# A nanobody against a Microbacteriaceae deazaflavin-dependent oxidoreductase

## The starting design and how it sits

The target is a deazaflavin-dependent oxidoreductase of the nitroreductase family, from Microbacteriaceae. Nothing here is measured in a lab: the structures and the effect of every mutation come from a computer model. Residues are numbered sequentially along each chain, not by an antibody scheme.

Target: MAEFHLTPLRRVADRAMAALARAGLAPGGAAELTVRGRTSGEPRSTPVTPLELGGRLHLLAPYGQVGWVRNLRVAGEATIRRGRTYRIRATELPAAEAAPVLREYVRRIPLVRPYIAAGPGDDLAAFEAVAADHPVFVIERIG

Starting nanobody: EVQLVESGGGVVQPGGSLRLSCVASRIPVSLSPMAWYRQTPGNQRDWLATIDIEGKGYYADSVKGRFTVSRDNAKNTVYLQMNSLRPEDTALYYCRDLKYNYWGQGTLVTVSS

Backbone model:
């Protein structure tokens, strides 16, 4: 097998972070995102780290375009829990708008750096080149 | 403590090819995105290409179609294959580990007739 896949250790770490985020105890502002599955309709949960930039809150999938990203594209709505639970609407940003958010994630959250193919301090062109593989959503609280 | 050592630079005529190598120590190149940059005197380093941990390459518009990034995990080495070289490709070329943010010391490429 020449391809890298999500390791069992990373999956265990994700579940632990999600549990801490549900309890409001996760470091770094991590939260639990719950989105309905696009095929099953069943709720699916994952840890996320929302990031504020320009007065707006954003979500990035540091581990790539996995299930919750695809589910959120279809659902358009989700809940986020960090102690309290909030309903949100998510809108995917085009690459030019996503690039500055990706750059701030890489600058502020070193844990995403192994998974994003642009480095701290790089110009926006580097982040635009990777944006299709790291979708960014802007989120807003609803109801 | 991470060391990145570039090699393979040299003098080549326009239209020629070179393959640069970046050998890493103390980090597996398969666990970090690895990137190539170049620098001309008086300018900032420009990003050229990155290979991510899944092996996918990303490229700046200025080199897309001419340069290819790849890696050999067994040799812990990242490569930059440079084809159809032009005089404006003359620069000092660096590799960089994006996980820990270490840089190599560079290898010089000169494209001149």
């Amino acid at each position: 097998m020449a391809e890298f896949h999500l390791t069992p250790l990373r999956r265990v770490a994700d579940r632990a972070m999600a549990a801490l985020a549900r309890a409001g105890l996760a470091p770094g502002g991590a939260a639990e995102l719950t989105v309905r599955g696009r095929t099953s309709g069943e709720p699916r949960s994952t840890p996320v780290t929302p990031l504020e930039l320009g007065g707006r809150l954003h979500l990035l999938a540091p581990y790539g375009q996995v299930g919750w990203v695809r589910n959120l594209r279809v659902a358009g709505e989700a809940t986020i829990r960090r102690g309290r639970t909030y309903r949100i609407r998510a809108t995917e940003l085009p690459a030019a708008e996503a690039a500055p958010v990706l750059r701030e994630y890489v600058r502020r959250i070193p844990l995403v750096r192994p998974y994003i193919a642009a480095g701290p301090g790089d110009d926006l062109a580097a982040f635009e080149a990777v944006a299709a593989d790291h979708p960014v959503f802007v989120i807003e609280r609803i109801g | 403590e991470v060391q990145l050592v570039e090699s393979g630079g040299g003098v080549v005529q326009p239209g020629g090819s070179l393959r640069l190598s970046c050998v890493a120590s103390r980090i597996p190149v398969s666990l970090s995105p690895m990137a190539w940059y170049r620098q001309t005197p008086g300018n900032q380093r420009d990003w050229l290409a990155t290979i991510d941990i899944e092996g996918k390459g990303y490229y700046a518009d200025s080199v897309k179609g001419r340069f290819t990034v790849s890696r050999d995990n067994a040799k812990n080495t990242v490569y930059l294959q440079m084809n159809s070289l032009r005089p404006e490709d003359t620069a000092l070329y660096y590799c960089r580990d994006l996980k820990y943010n270490y840089w190599g010391q560079g290898t010089l490429v000169t494209v001149s007739s």

The nanobody lies across a target loop running from Ile116 to Asp123 and the helical segments on either side. At the centre, its Thr50 hydrogen-bonds to the backbone of target Ala117, while its Leu98 covers Ala117, Ala118 and Gly119. Further along, nanobody Arg96 meets Gly119, hydrogen-bonds to the Pro120 backbone and forms a salt bridge with Asp122, which also takes a hydrogen bond from framework Tyr37.

On one flank, nanobody Pro33 and Lys99 rest against target Pro114, Ile53 against Phe4 and Tyr115, and Glu54 against Phe4. On the other, nanobody Trp47 covers Ala126 and Ala129, and Tyr58 spans Ala117, Val130 and Asp133. That aspartate hydrogen-bonds with Tyr58 and pairs with Lys56, but also lies near the nanobody's like-charged Asp52.

Each design mutates the nanobody and is compared with the baseline, the best design up to that point.

## The periphery and the Ala117–Asp122 loop

Leu31Glu+Gly57Ala is predicted to bind more tightly and becomes the baseline. Neither position, in CDR1 and CDR2 respectively, makes steady contact with the target before or after, so contacts do not explain the gain. Glutamate may suit an exposed site and alanine may stiffen the backbone, but their contributions cannot be separated.

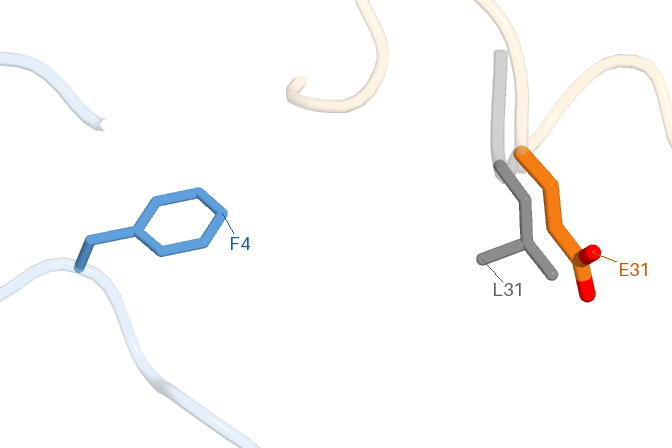
Leu31Glu near target Phe4, with the old side chain in gray, the new one in orange and target residues in blue. The close-ups each come from a single predicted structure, whose polar contacts are dashed; some don't hold up in repeat predictions, and the text doesn't count them.

With Thr50Val+Ile53Pro+Asn101Trp, predicted affinity falls sharply, and the model cannot place the nanobody reliably. Valine lacks the hydroxyl that Thr50 offers the Ala117 backbone. Proline constrains CDR2 where Ile53 meets Tyr115, and tryptophan adds bulk where Asn101 only grazes Pro120. Any of these could be responsible, and none is kept.

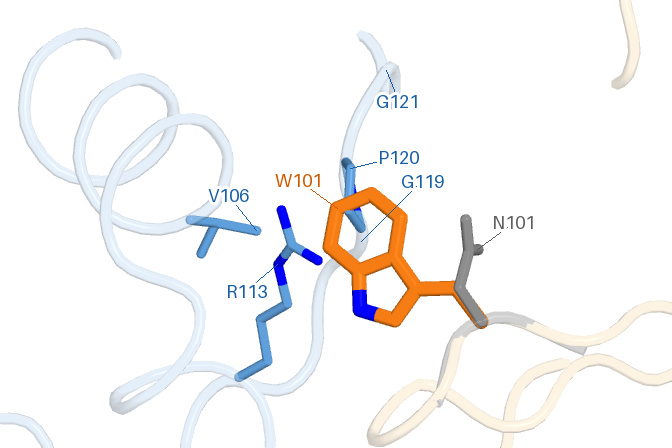
Asn101Trp laid onto the baseline pose, near target Arg113, Gly119, Pro120 and Gly121.

Arg96Ser alone makes the nanobody far less likely to bind, by the model, and leaves no dependable pose. Serine is short and neutral, so it cannot replace the salt bridge to Asp122 and is unlikely to reach the Pro120 backbone. This suggests that the CDR3 arginine anchors that end of the loop.

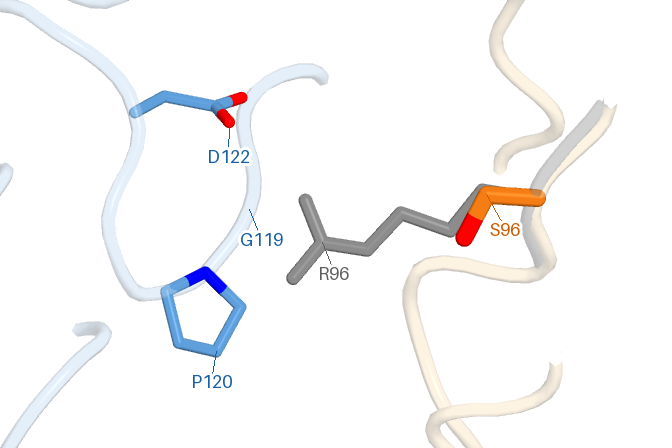
Arg96Ser laid onto the baseline pose, with target Gly119, Pro120 and Asp122.

Tyr58Asp+Tyr59Asn+Leu98Glu is predicted to bind much more weakly, again without a settled pose. Tyr59 has no steady contact to lose, but the other mutations put acids on largely nonpolar surfaces. Asp58 would also face the like charge of target Asp133, and Glu98 would find no countercharge on Ala117 to Gly119. Both are plausible costs.

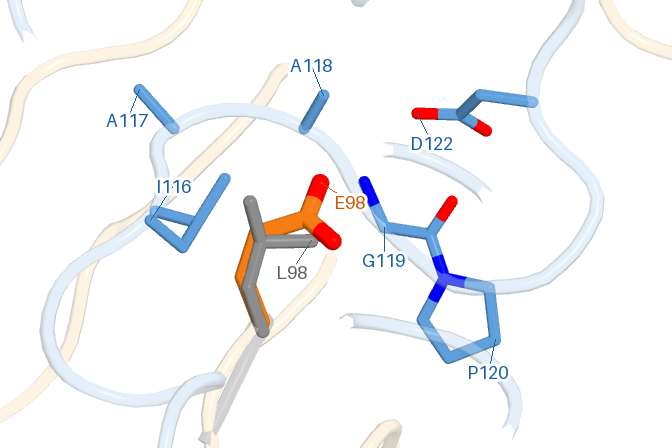
Leu98Glu laid onto the baseline pose, beside target Ile116 to Pro120 and Asp122.

Predicted affinity also drops steeply for Ile53Asn+Tyr59Met+Arg96Lys, whose placement is uncertain. Lysine keeps the positive charge, but lacks the broad guanidinium group that may let arginine engage Pro120 and Asp122 together. Since Asn53 also replaces a hydrophobic partner of Tyr115, and position 59 changes too, lysine cannot be blamed alone.

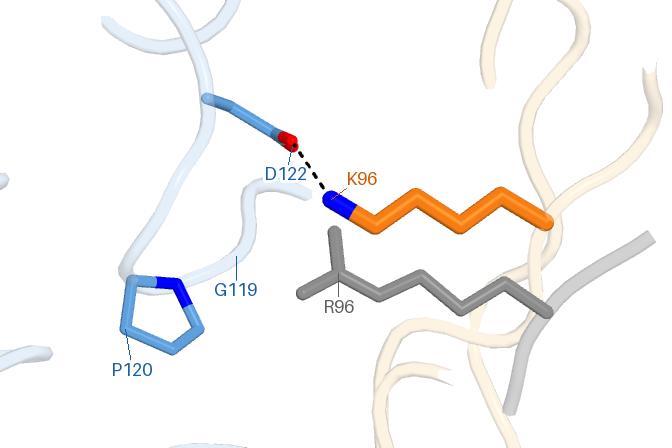
Arg96Lys with target Gly119, Pro120 and Asp122.

## The Phe4 edge and the middle of the loop

Glu54Met raises predicted affinity and is carried forward. In the baseline, this CDR2 glutamate only brushes target Phe4, whereas methionine settles against it. A flexible, nonpolar side chain probably suits an aromatic ring better than a carboxylate that prefers water. As a single mutation, it can take the credit.

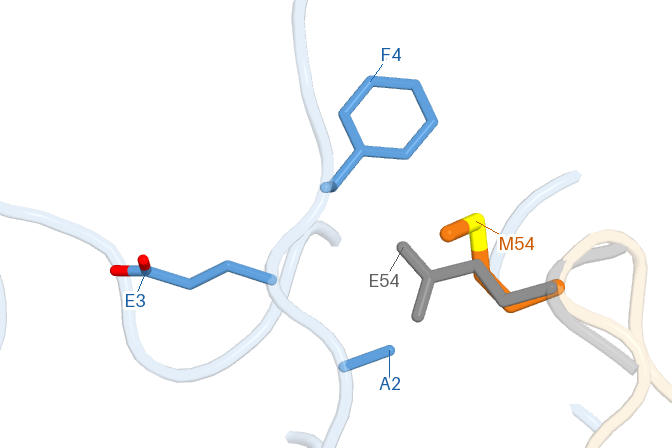
Glu54Met beside target Ala2, Glu3 and Phe4.

Leu98Phe is predicted to bind far more weakly and is dropped. Phenylalanine touches the same Ala117, Ala118 and Gly119 as leucine, so no lost contact accounts for the result. A larger, rigid ring may fit less well against a stretch made mostly of backbone and methyl groups.

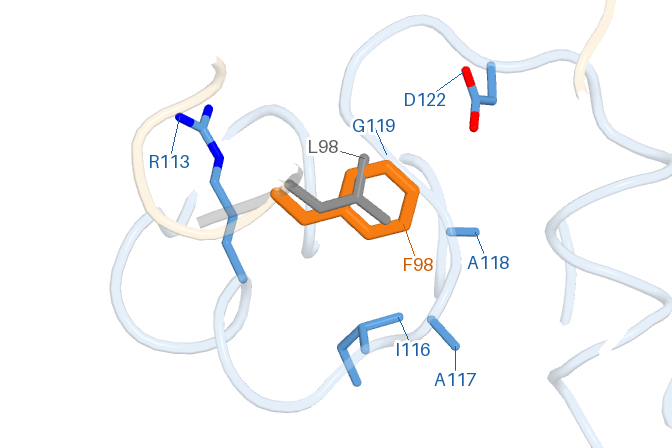
Leu98Phe against target Ala117, Ala118 and Gly119.

## Around Ala117, Pro114 and Tyr115

By the model, Thr50Ile+Tyr58Glu+Tyr59Ser is much less likely to bind, and no convincing pose emerges. Isoleucine cannot make threonine's hydrogen bond to Ala117. Glutamate removes the ring lying over Ala117 and Val130 and would bring negative charge toward Asp133. Tyr59 only skims Ala129, so its loss looks the least likely cause.

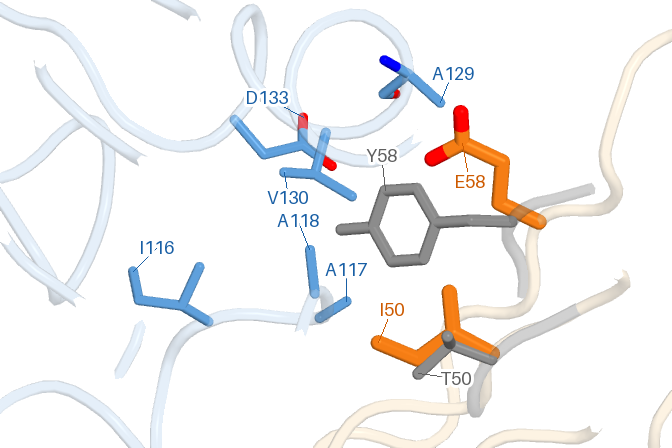
Tyr58Glu+Thr50Ile laid onto the baseline pose, with target Ala117, Ala129, Val130 and Asp133.

Pro33Phe brings a large fall in predicted affinity, although it touches more of the target. Where this CDR1 proline meets only Pro114, phenylalanine reaches Pro114 through Ala117. Elsewhere, Thr50 loses its hydrogen bond, Ile53 leaves Tyr115 and Met54 leaves Phe4. Trp47 and Tyr58 pick up Ala125 and Ala129 respectively, while nanobody Asp46 comes near the like-charged target Asp123. The ring seems to act as a wedge that shifts CDR2 off its partners.

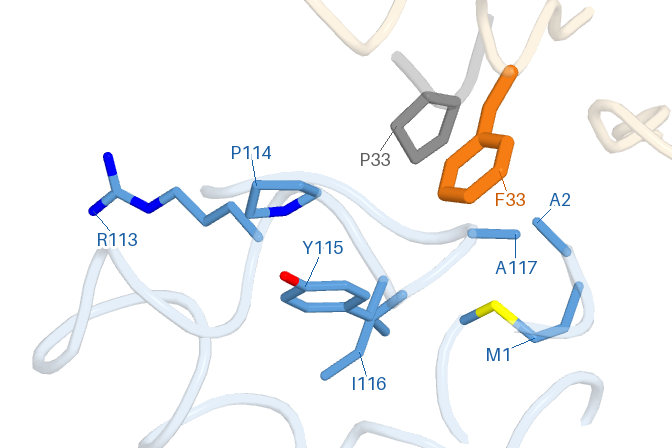
Pro33Phe with target Pro114, Tyr115, Ile116 and Ala117.

For Ile53Thr+Tyr59Phe, the model predicts much weaker binding, in a different pose. Thr53 has no steady contact where isoleucine lay against Tyr115, and position 59 now grazes Ala125 instead of Ala129. Losing a hydrophobic contact could let the nanobody slide, though neither mutation is tested alone.

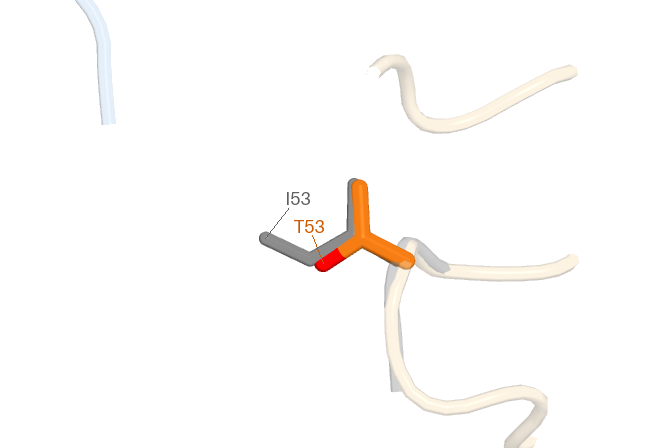
Ile53Thr, with the baseline nanobody laid onto the new pose and no target residue close enough to draw.

## The rim, the CDR2 face and CDR3

Tyr59Arg+Arg96Lys+Asn101Asp is far less likely to bind, by the model, and cannot be positioned with confidence. Positions 59 and 101 only skim Ala129 and Pro120, making the lost arginine contacts at position 96 the main suspect. The new acid at 101 could also be unwelcome near a loop that carries Asp122.

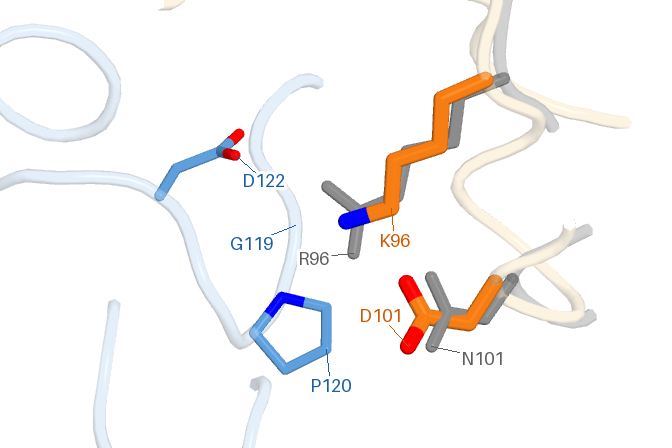
Arg96Lys+Asn101Asp with target Gly119, Pro120 and Asp122.

Predicted affinity falls a long way with Thr50Ile+Tyr58Asn+Arg96His, which also lacks a reliable pose. It removes the hydroxyl facing Ala117 and the ring covering Val130, and puts a shorter, mostly neutral histidine opposite Asp122. With so much of the interface altered, the loss cannot be assigned to one position.

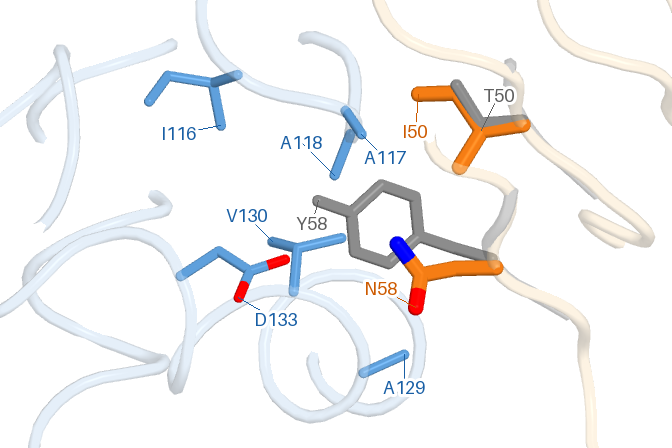
Tyr58Asn+Thr50Ile laid onto the baseline pose, with target Ala117, Val130 and Asp133.

Met34Ile+Tyr59Arg+Asn101Gly is predicted to bind more tightly and becomes the new baseline. None of the new residues touches the target steadily. The faint contacts of Tyr59 with Ala129 and Asn101 with Pro120 disappear, and Arg96 no longer rests against Gly119. Contacts therefore do not explain the gain, which may come from subtle changes in loop shape. Arg59 is evidently tolerated here, pointing to Lys96 or Asp101 as the trouble in the earlier design containing it.

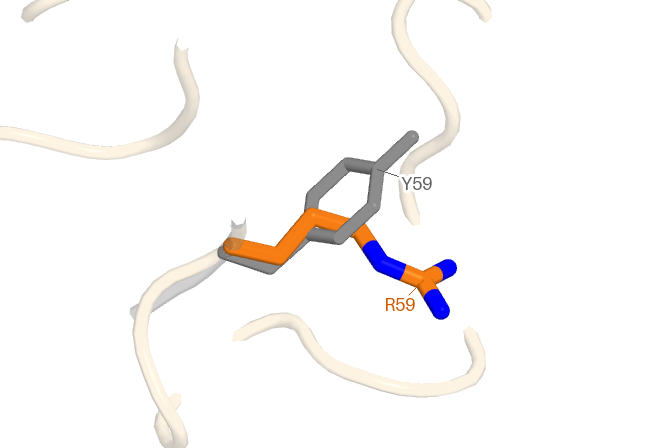
Tyr59Arg, with no target residue close enough to draw.

On this baseline, Leu98Phe again lowers predicted affinity, clearly but less severely than before, and leucine stays. The ring still contacts Ala117, Ala118 and Gly119. The same direction in two backgrounds supports the inference that shape matters here as well as hydrophobicity.

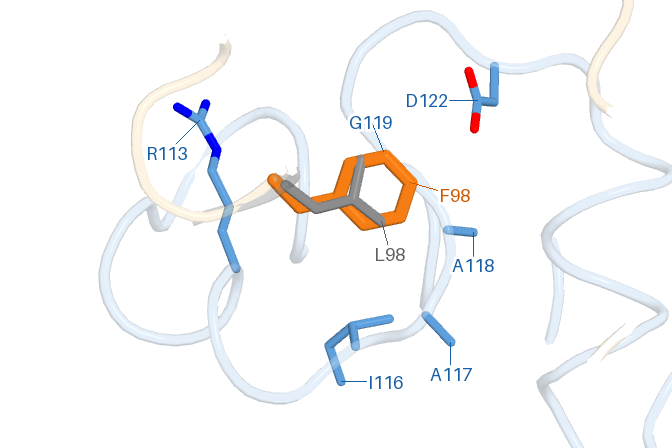
Leu98Phe over target Ala117 to Gly119, with Arg113 and Asp122 nearby.

## The Pro114 flank and the loop beside it

Pro33Lys+Tyr58Ser is predicted to bind much more weakly, with no trustworthy pose. Lysine puts a long, charged chain where compact proline meets target Pro114, not far from the positive Arg113. Serine is probably too short to inherit tyrosine's contacts with Ala117, Val130 and Asp133.

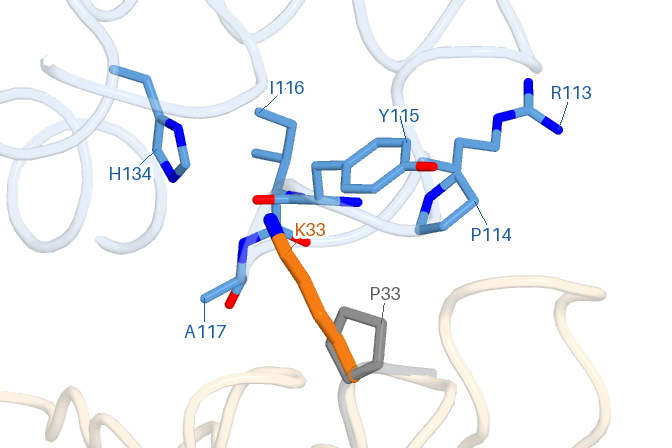
Pro33Lys laid onto the baseline pose, with target Arg113 to Ala117 and His134.

Pro33Tyr+Thr50Val+Ile53Trp causes a steep drop in predicted affinity. Tyr33 hydrogen-bonds to the Pro114 backbone and extends to Ile116 and Ala117, but Val50 touches Ala117 without a hydrogen bond, and Trp53 only grazes Pro114 where isoleucine met Phe4 and Tyr115. Trp47 and Tyr58 again gain Ala125 and Ala129. Meanwhile Arg96 loses its Pro120 hydrogen bond, Leu98 leaves Ala117, and Lys56 sits less snugly against Asp133. As with Pro33Phe, added bulk appears to displace more valuable contacts.

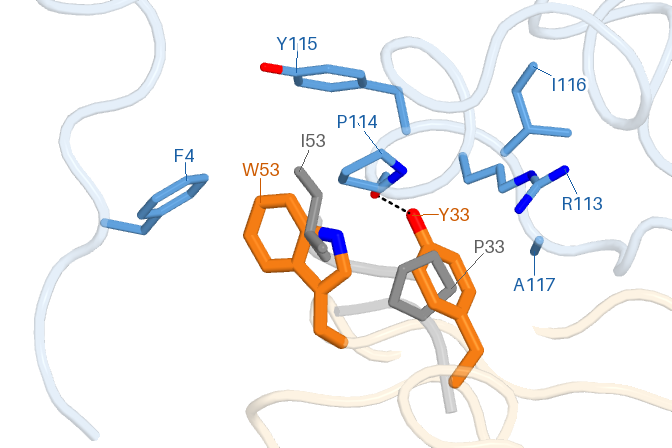
Pro33Tyr+Ile53Trp with target Phe4 and Arg113 to Ala117.

The model rates Thr50Pro+Tyr58Lys+Leu98His far less likely to bind, despite new polar interactions. Lys58 forms a salt bridge with Asp133 and keeps Val130, but gives up Ala117. His98 stays on Ala117 and Ala118 and hydrogen-bonds to the Gly119 backbone. Pro50 touches Ala117 without hydrogen-bonding to it, while Trp47 gains such a bond and Pro33 reaches Ile116 and Ala117. These gains may not repay the loss of nonpolar cover or the strain of a proline at position 50.

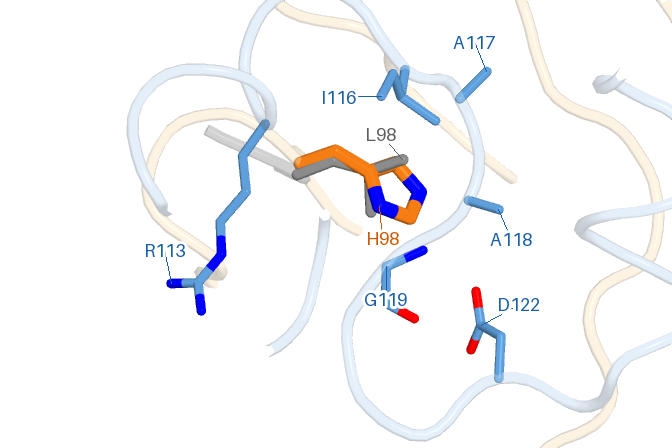
Leu98His with target Ala117, Ala118 and Gly119.

With Pro33Lys+Met54Asp, predicted affinity falls heavily and the pose is unresolved. Both mutations put charges against nonpolar target residues, Pro114 and Phe4. A cost from Asp54 would agree with the earlier preference for methionine over glutamate, but Lys33 could account for the result as well.

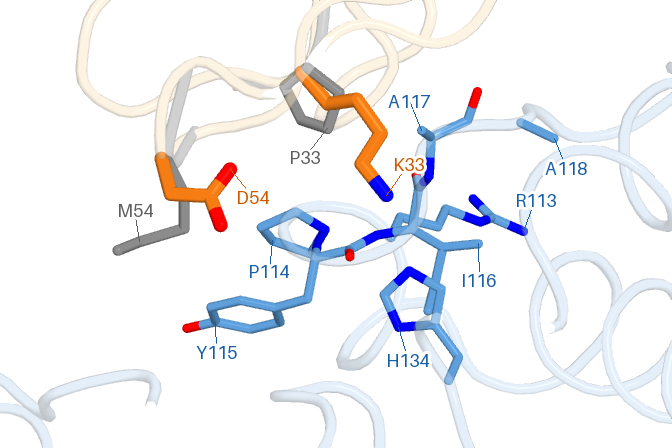
Pro33Lys+Met54Asp laid onto the baseline pose, with target Arg113 to Ala118 and His134.

## The complete interface

The best design carries Leu31Glu+Met34Ile+Glu54Met+Gly57Ala+Tyr59Arg+Asn101Gly. It is predicted to bind far more tightly than the start, though the model is only moderately confident of its interface. Of the mutated residues, only Met54 makes steady contact with the target.

Final nanobody: EVQLVESGGGVVQPGGSLRLSCVASRIPVSESPIAWYRQTPGNQRDWLATIDIMGKAYRADSVKGRFTVSRDNAKNTVYLQMNSLRPEDTALYYCRDLKYGYWGQGTLVTVSS

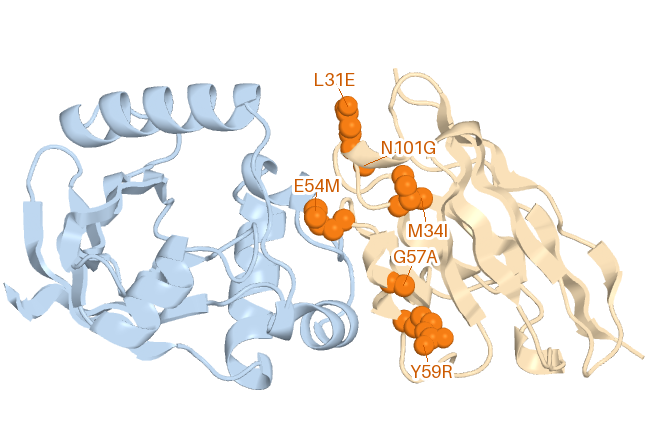
The final complex, with the target in pale blue, the nanobody in pale orange and side chains that differ from the start as orange spheres.

## What this target wants

The predictions favor a close fit along the target's Ala117–Asp122 loop. Single mutations support arginine at nanobody position 96, reaching Pro120 and Asp122; leucine over phenylalanine at 98; compact proline at 33, against Pro114; and nonpolar methionine at 54, against Phe4.

They also favor Thr50 for its hydrogen bond to Ala117, Ile53 for hydrophobic contact with Phe4 and Tyr115, and Tyr58 for covering Ala117 and Val130 while hydrogen-bonding to Asp133. This evidence is weaker, since these positions change only in combinations. Nanobody Tyr37, Trp47, Lys56 and Lys99 keep their contacts but are untested, as is relieving the like-charge pairing of Asp46 with target Asp123 in the final design.

The modelled results argue against aromatic bulk at 33 or 98, charges on the nonpolar patches, acids facing Asp133, and any tested replacement of Arg96. They favor preserving the central contacts and exploring the edges, at positions such as 31, 34, 54, 57, 59 and 101.